# Substitutions in a minibinder against an Lrp/AsnC family regulator

The binder covers an exposed β-strand, the loop that follows it and an adjacent helix on an Lrp/AsnC family transcriptional regulator from a Verrucomicrobiota bacterium. This surface combines hydrophobic side chains, arginines and backbone groups available for strand pairing. All structures and outcomes described here are computed predictions, and none has been checked by experiment.

Target sequence, possibly one domain of the protein: MDSTDLKILALIQNDARVAHATVGERLGLTAPAVHARIKRLEREGIIRGYLTSIDPEAVNQNLLAFVRVTNNATGGAEEKFEAFIREESNILECHDISGEDSYLLKIRVDSPSSLRQLLARIRDFPGVERTVTSISLCTIKESGGPPLARESSAVEETETMIDRSERA

Starting binder, 84 residues: GRRAHWFTFDEDKDPELHKKFARAAKDLDFKEAKRLFKELFGDDADDFTPEQQFLIFITFIAFYFDDDDDIDFDDYYRRFRRFQ

Predicted complex (target, then binder):
């Protein structure tokens, strides 16, 4: 992966629908050359897919909670819990965090009642000892993609400063 | 944005205080519910907007009473706001 690939990734992370010709104009490439690089990045698994950013309030999923689950299960019981997690659409993220065998869950639901019901199902798994729930009241920032290299930052600064035609 | 950004509850911590608050809120005893809310959240209690307080109230009701589906939350909100 070269610096041109990183610049392409930065542009499409910002707008996945950007025209390849537009990307080419910014980077000094032809549209077919941009297309070929993107297809290679997809084939290599560097681009894992394309996702739509959806307003949770518009789809009645605006209650955001983070739940720490203390799970002291042994044997195969963790596998059943993790399988449930993978299948539950209201659980957006699950991370195994250090310490007392804790998971950190990111959850979106439509109501406190739905949250309670989901937590009750979580607590019914063998080995789940404790849940601690933090309900978000205000989201300051929520980003899905990883940070990109310095050249990606330069591209963003250039785009953000599009009205800086007076650069000397 | 500088006020409360989340609230946290641990179901194993102070369960009797949680239940008292939830009961007062469910019974529309807003004077007692506000007093218990201050006990629960201390100085942070003043950082919640009325809308955030309402969310906290109905969350505690939902968590401690299985029959919360019987509550008309539009009517509850109207009564809650009138008390404010």
């Amino acid at each position: 992966m070269d610096s041109t690939d990183l610049k392409i990734l930065a542009l499409i992370q910002n707008d996945a629908r950007v025209a390849h010709a537009t990307v080419g104009e910014r980077l000094g490439l032809t549209a077919p050359a941009v297309h070929a690089r993107i297809k290679r990045l997809e084939r290599e698994g560097i681009i894992r897919g394309y996702l739509t950013s959806i307003d949770p309030e518009a789809v009645n999923q605006n209650l955001l909670a983070f739940v720490r689950v203390t799970n002291n299960a042994t044997g195969g019981a963790e596998e059943k819990f993790e399988a449930f997690i993978r299948e539950e659409s209201n659980i957006l993220e699950c991370h195994d965090i250090s310490g007392e065998d804790s998971y950190l869950l990111k959850i979106r639901v439509d109501s406190p009642s739905s949250l309670r019901q989901l937590l009750a199902r979580i607590r019914d798994f063998p080995g789940v000892e404790r849940t601690v729930t933090s309900i978000s009241l205000c989201t300051i920032k929520e980003s899905g993609g990883p940070p990109l290299a310095r050249e990606s930052s330069a591209v963003e600064e250039t785009e953000t400063m599009i009205d800086r035609s007076e650069r000397a | 944005g500088r006020r409360a950004h989340w609230f946290t509850f641990d179901e194993d911590k102070d369960p009797e205080l949680h239940k008292k608050f939830a009961r007062a809120a469910k019974d529309l005893d807003f004077k007692e519910a506000k007093r218990l809310f201050k006990e629960l959240f201390g100085d942070d209690a003043d950082d919640f907007t009325p809308e955030q307080q309402f969310l906290i109230f109905i969350t505690f009701i939902a968590f401690y009473f299985d029959d919360d589906d019987d509550i008309d939350f539009d009517d509850y909100y109207r009564r809650f706001r009138r008390f404010q």

The binder's first strand pairs with the target strand around Thr133 and Ile135, while its fourth helix lies against target Pro112, Leu115, Arg116 and Leu119. Each mutant is built on and compared with the template, the best design up to that point.

## F7Y+F9W+F48S

F7Y+F9W+F48S is predicted to bind more weakly than the starting design, which remains the template. Originally, binder Phe7 and Phe9 make backbone hydrogen bonds with target Ile135 and Thr133, and binder Phe7 and Phe48 both cover target Leu137. The mutant cannot be placed reliably, so its contacts are unknown. Larger strand residues and the loss of a hydrophobic ring are both plausible causes.

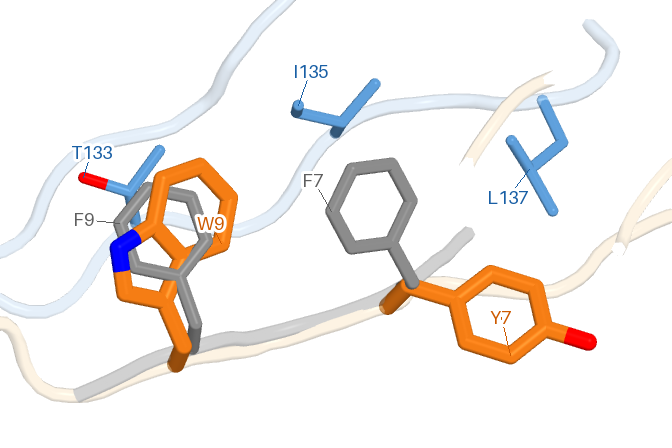
F7Y and F9W near target Thr133, Ile135 and Leu137, with old side chains gray, new ones orange and target residues blue. Throughout, dashed lines are the polar contacts of just the one model drawn; the text follows the consensus of the predictions, so the two can differ.

## W6S+I58L

With W6S+I58L, computed binding goes up, and the mutant becomes the template. Binder Trp6 only grazes target Ser134 through Leu137, and serine keeps most of that light contact. In the fourth helix, Leu58 touches target Pro112 less than Ile58 does, and binder Thr59 loses its contact there. These contacts do not explain the gain, although they suggest that the tryptophan is dispensable.

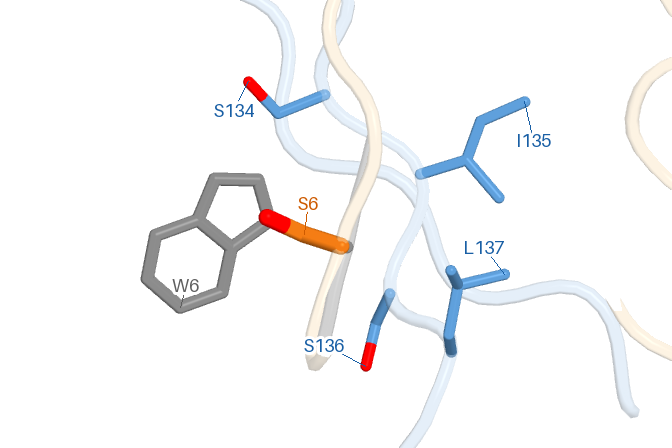
W6S beside target Ser134, Ile135, Ser136 and Leu137.

## F9Y+E11D+F63Y

Computed binding goes down for F9Y+E11D+F63Y, which is not kept. Binder Tyr9 preserves the strand pairing and adds contact with target Ile135. Asp11 gives up the salt bridge from Glu11 to target Arg123 for hydrogen bonds with target Thr131 and Thr133. Tyr63 retains target Arg116 and Leu119 but loses Leu115. The lost charge pair or a hydroxyl on a hydrophobic patch may outweigh the new contacts.

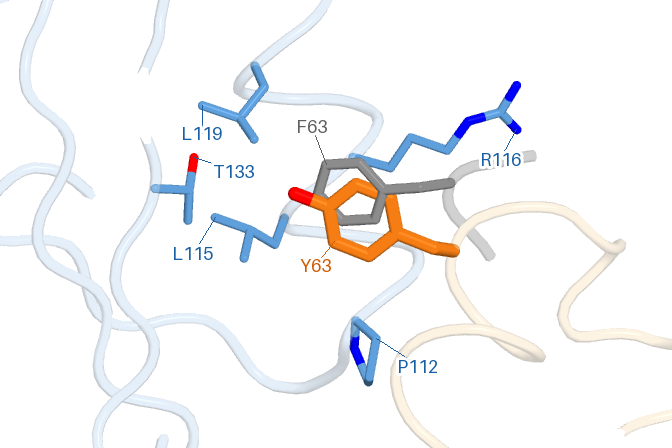
F63Y among target Pro112, Leu115, Arg116, Leu119 and Thr133.

## H5R+Q53E+F65V

The H5R+Q53E+F65V mutant is predicted to bind more tightly and replaces the template. Binder Arg5 keeps the backbone hydrogen bonds of His5 to target Leu137 and Cys138, and now also rests against Cys138. Binder positions 53 and 65 make no persistent target contact before or after. Elsewhere, binder Glu11 gains a hydrogen bond to target Thr131 and Asp12 meets target Arg130, while Asp68 loses its bond to target Ser113. Closer contact at both ends of the strand may help, but no substitution can be credited alone.

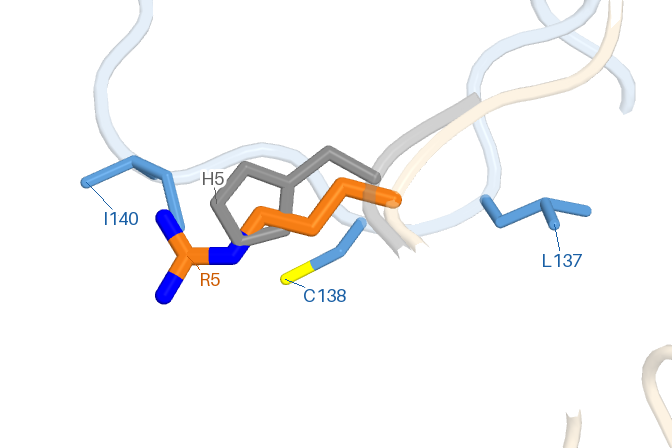
H5R next to target Leu137, Cys138 and Ile140.

## F7M

F7M sends computed binding sharply down and is discarded. Binder Phe7 spans target Ile135 and Leu137, whereas methionine keeps its backbone pairing and contact with Ile135 but loses Leu137. Binder Arg5 also loses its backbone bond to target Cys138. Hydrophobicity alone seems insufficient here: a broad, rigid ring probably covers both side chains better than a flexible chain does.

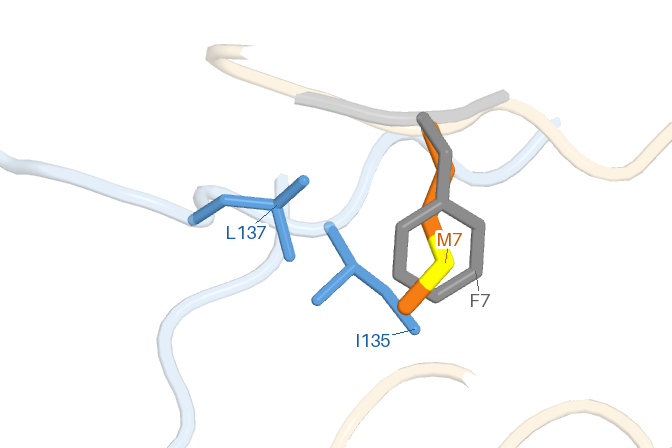
F7M with target Ile135 and Leu137.

## S6W+L58I

S6W+L58I restores two starting residues, and computed binding goes down. Binder Trp6 again brushes the target strand. Ile58 regains firm contact with target Pro112, but binder Leu55 loses its own. The result agrees with the earlier, opposite exchange without separating the two positions, and the template keeps Ser6 and Leu58.

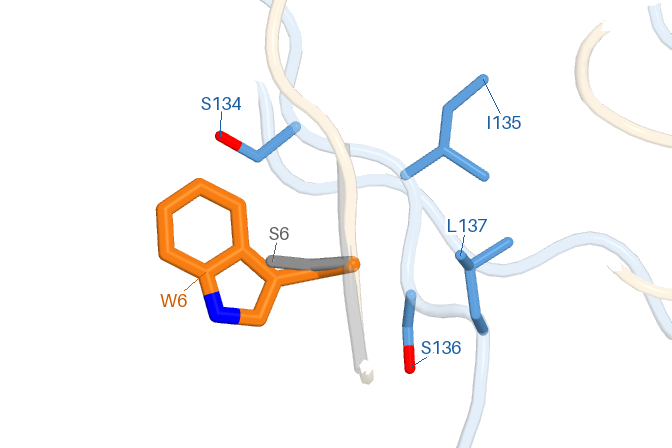
S6W alongside target Ser134, Ile135, Ser136 and Leu137.

## A62N+F63W

A62N+F63W is predicted to bind much more weakly, leaving the template unchanged. Binder Asn62 keeps the alanine's contacts with target Pro112 and Arg116 and adds Ser113. Trp63 meets target Leu115, Arg116 and Leu119, just as Phe63 does. No lost contact accounts for the drop; crowding between the helices or partial burial of a polar amide might.

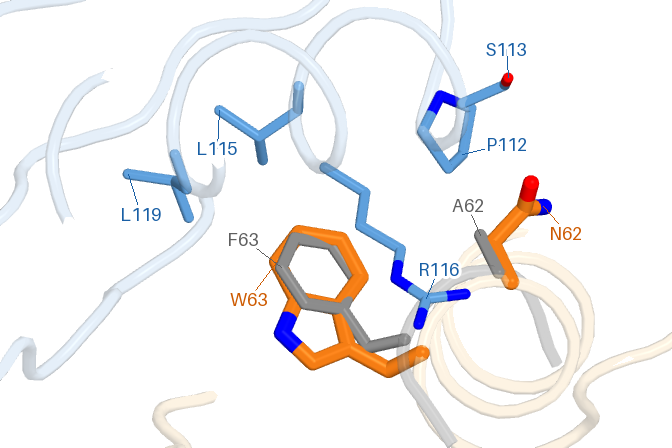
A62N and F63W facing target Pro112, Ser113, Leu115, Arg116 and Leu119.

## F7H+D12R+L58R

For F7H+D12R+L58R, computed binding goes down steeply, and the mutant is dropped. Binder His7 loses the phenylalanine's hold on target Ile135 and Leu137, and Arg5 detaches from the target loop. Arg12 reaches target Glu129 but forfeits the salt bridge from Asp12 to target Arg123, while Arg58 leans on target Pro112. A polar ring at position 7 and positive charge near the target's arginines could each contribute.

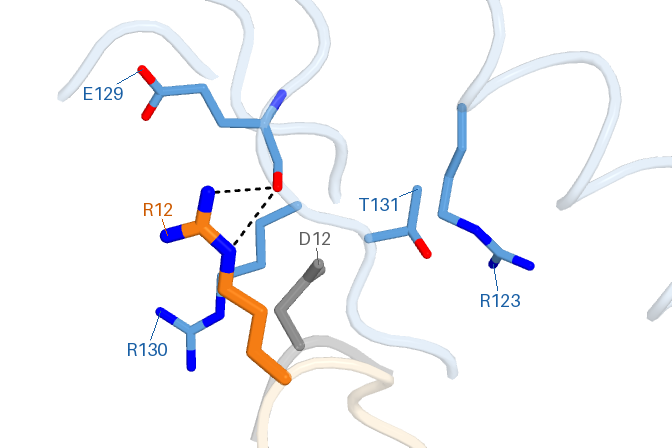
D12R near target Arg123, Glu129, Arg130 and Thr131.

## F9Y+D10L+D12E

F9Y+D10L+D12E is also predicted to bind far more weakly and is set aside. In the template, binder Phe9 lies against target Thr133, while Asp10 and Asp12 form salt bridges with target Arg130 and Arg123, respectively. No dependable binding geometry emerges for the mutant. Tyr9 allows strand pairing in an earlier mutant and Glu12 keeps its charge, so removing the charge at position 10 is a reasonable, unproven suspect.

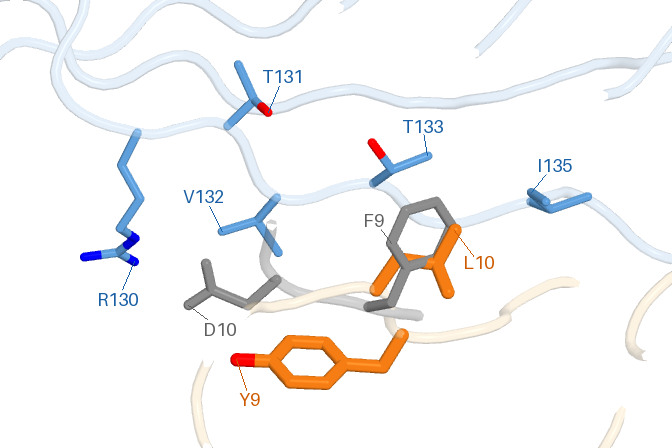
F9Y and D10L beside target Arg130, Thr131, Val132, Thr133 and Ile135.

## T8H+F9T+D10S

T8H+F9T+D10S brings a large fall in computed binding, so the template stands. The substitutions replace binder Thr8, which hydrogen-bonds to target Ser134, remove the ring beside target Thr133 and eliminate the charge paired with target Arg130. The mutant's position on the target is uncertain. Backbone pairing probably needs support from at least some of these side chains.

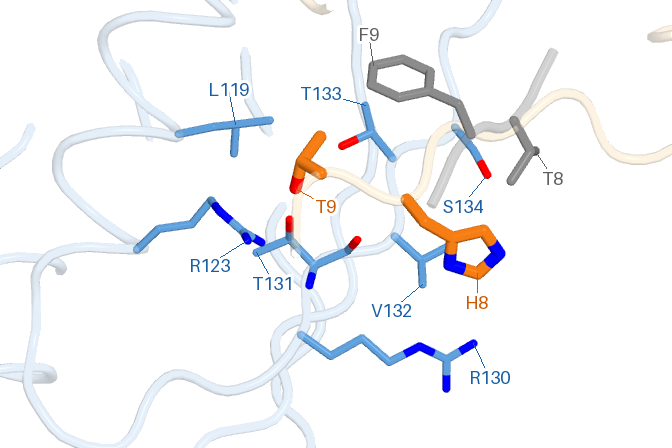
T8H and F9T, laid onto the template's pose, near target Leu119, Arg123 and Arg130 through Ser134.

## F7D

With F7D alone, predicted binding is much weaker, and Phe7 is retained. The ring's contacts with target Ile135 and Leu137 give way to a complex that cannot be modelled with confidence. Aspartate offers little nonpolar surface, and burying its charge against these residues would likely be costly.

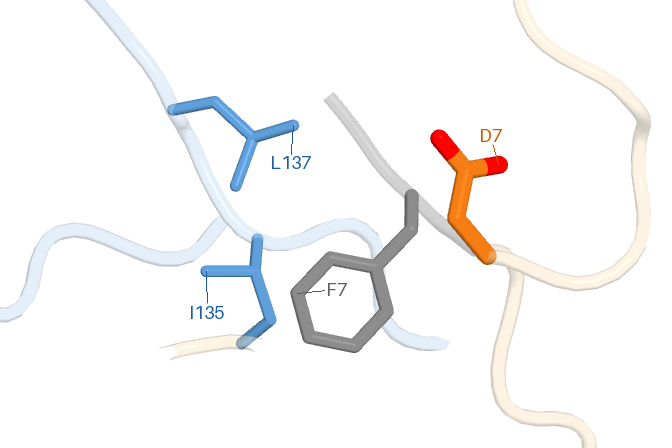
F7D opposite target Ile135 and Leu137.

## L55Y

L55Y is predicted to bind more weakly and is not adopted. Binder Leu55, in the fourth helix, contacts target Pro112; tyrosine instead meets target Leu63 and Leu137. These new hydrophobic neighbors apparently do not compensate for leaving the proline.

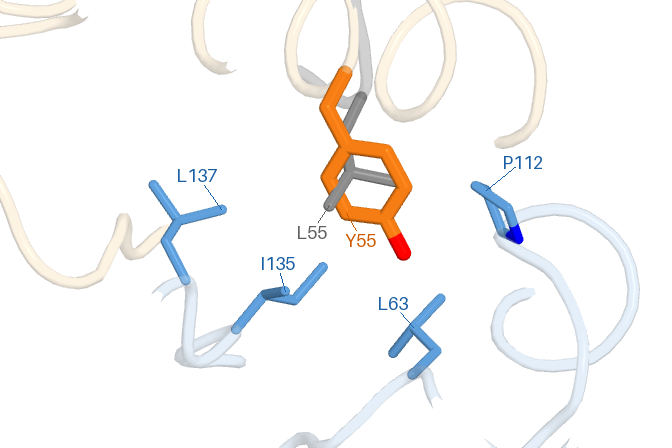
L55Y among target Leu63, Pro112, Ile135 and Leu137.

## A4P

Computed binding goes up with A4P, which enters the template. Binder position 4 lies in the loop before the first strand and only skims target Leu137, as either alanine or proline. Since the contacts offer no explanation, one possibility is that proline stiffens the loop in a shape suited to the pairing that begins at Arg5.

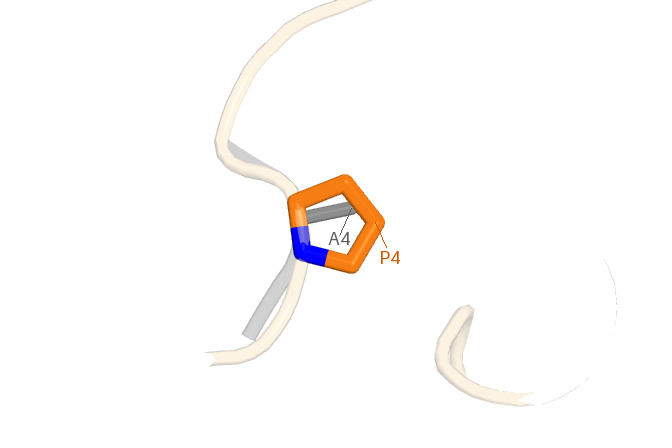
A4P, with no target residue close enough to be drawn.

## L55D

The L55D substitution drives computed binding far down, and Leu55 stays. Aspartate loses the contact with target Pro112 and finds no lasting replacement. Both Tyr55 and Asp55 leave the proline, but tyrosine gains other nonpolar contacts, whereas aspartate brings a charge to a hydrophobic region. That difference may explain the larger penalty.

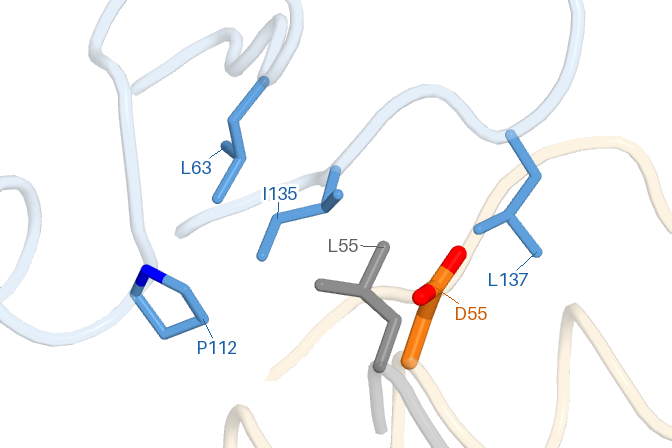
L55D with target Leu63, Pro112, Ile135 and Leu137.

## D68S+F73T

D68S+F73T leaves computed binding essentially unchanged and is not carried forward. Binder position 68 lies in a loop and position 73 in the fifth helix, and neither engages the target consistently in the template or the mutant. The starting design's hydrogen bond from Asp68 to target Ser113 is already absent from the template.

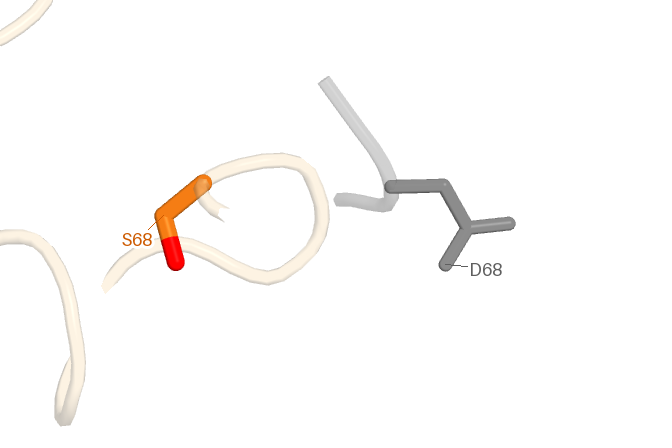
D68S, with the old binder laid onto the new pose and no target residue close enough to be drawn.

## R2P+H18Y+K34R

R2P+H18Y+K34R is predicted to bind about as tightly as the template, which is retained. These binder positions sit in the N-terminal loop, first helix and second helix. None makes sustained contact with the target before or after substitution, consistent with the neutral outcome.

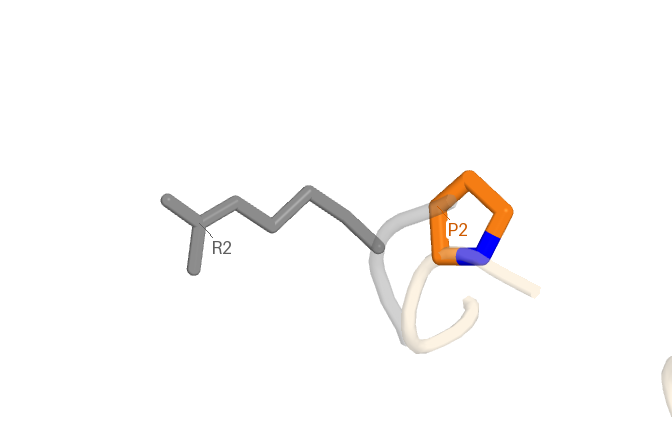
R2P, with no target residue near enough to be shown.

## The resulting design

The best design carries A4P+H5R+W6S+Q53E+I58L+F65V. It is predicted to bind far more tightly than the starting binder, and its interface is modelled with confidence.

Final sequence: GRRPRSFTFDEDKDPELHKKFARAAKDLDFKEAKRLFKELFGDDADDFTPEQEFLIFLTFIAFYVDDDDDIDFDDYYRRFRRFQ

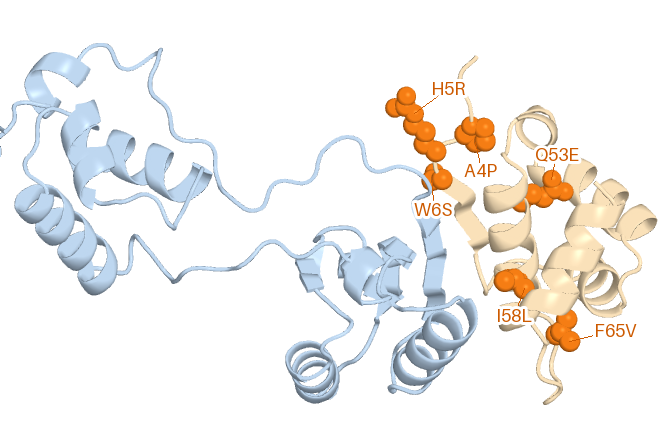
The final complex, with the target pale blue, the binder pale orange and side chains that differ from the start as orange spheres.

## What the target wants from a binder

The predictions favor a binder strand that pairs with the target backbone from Thr131 to Cys138. The clearest side-chain preference is for binder Phe7 across target Ile135 and Leu137, where methionine and aspartate are each heavily penalized. Evidence from combined substitutions supports keeping Thr8 by target Ser134, Phe9 by target Thr133, and acidic residues at positions 10 to 12 facing target Arg123 and Arg130.

On the helical side, the predictions favor the aliphatic Leu55 against target Pro112. They also support, less directly, a small Ala62 beside that proline, Phe63 over target Leu115, Arg116 and Leu119, and Phe48 on target Leu137. At the margin, Pro4 is favored on its own, while Arg5, Ser6 and Leu58 are supported only in combination with other changes.

The changes to avoid are negative charge at binder positions 7 and 55, tyrosine at 55, joint enlargement of 62 and 63, and probably the removal of acidic groups facing the target's arginines.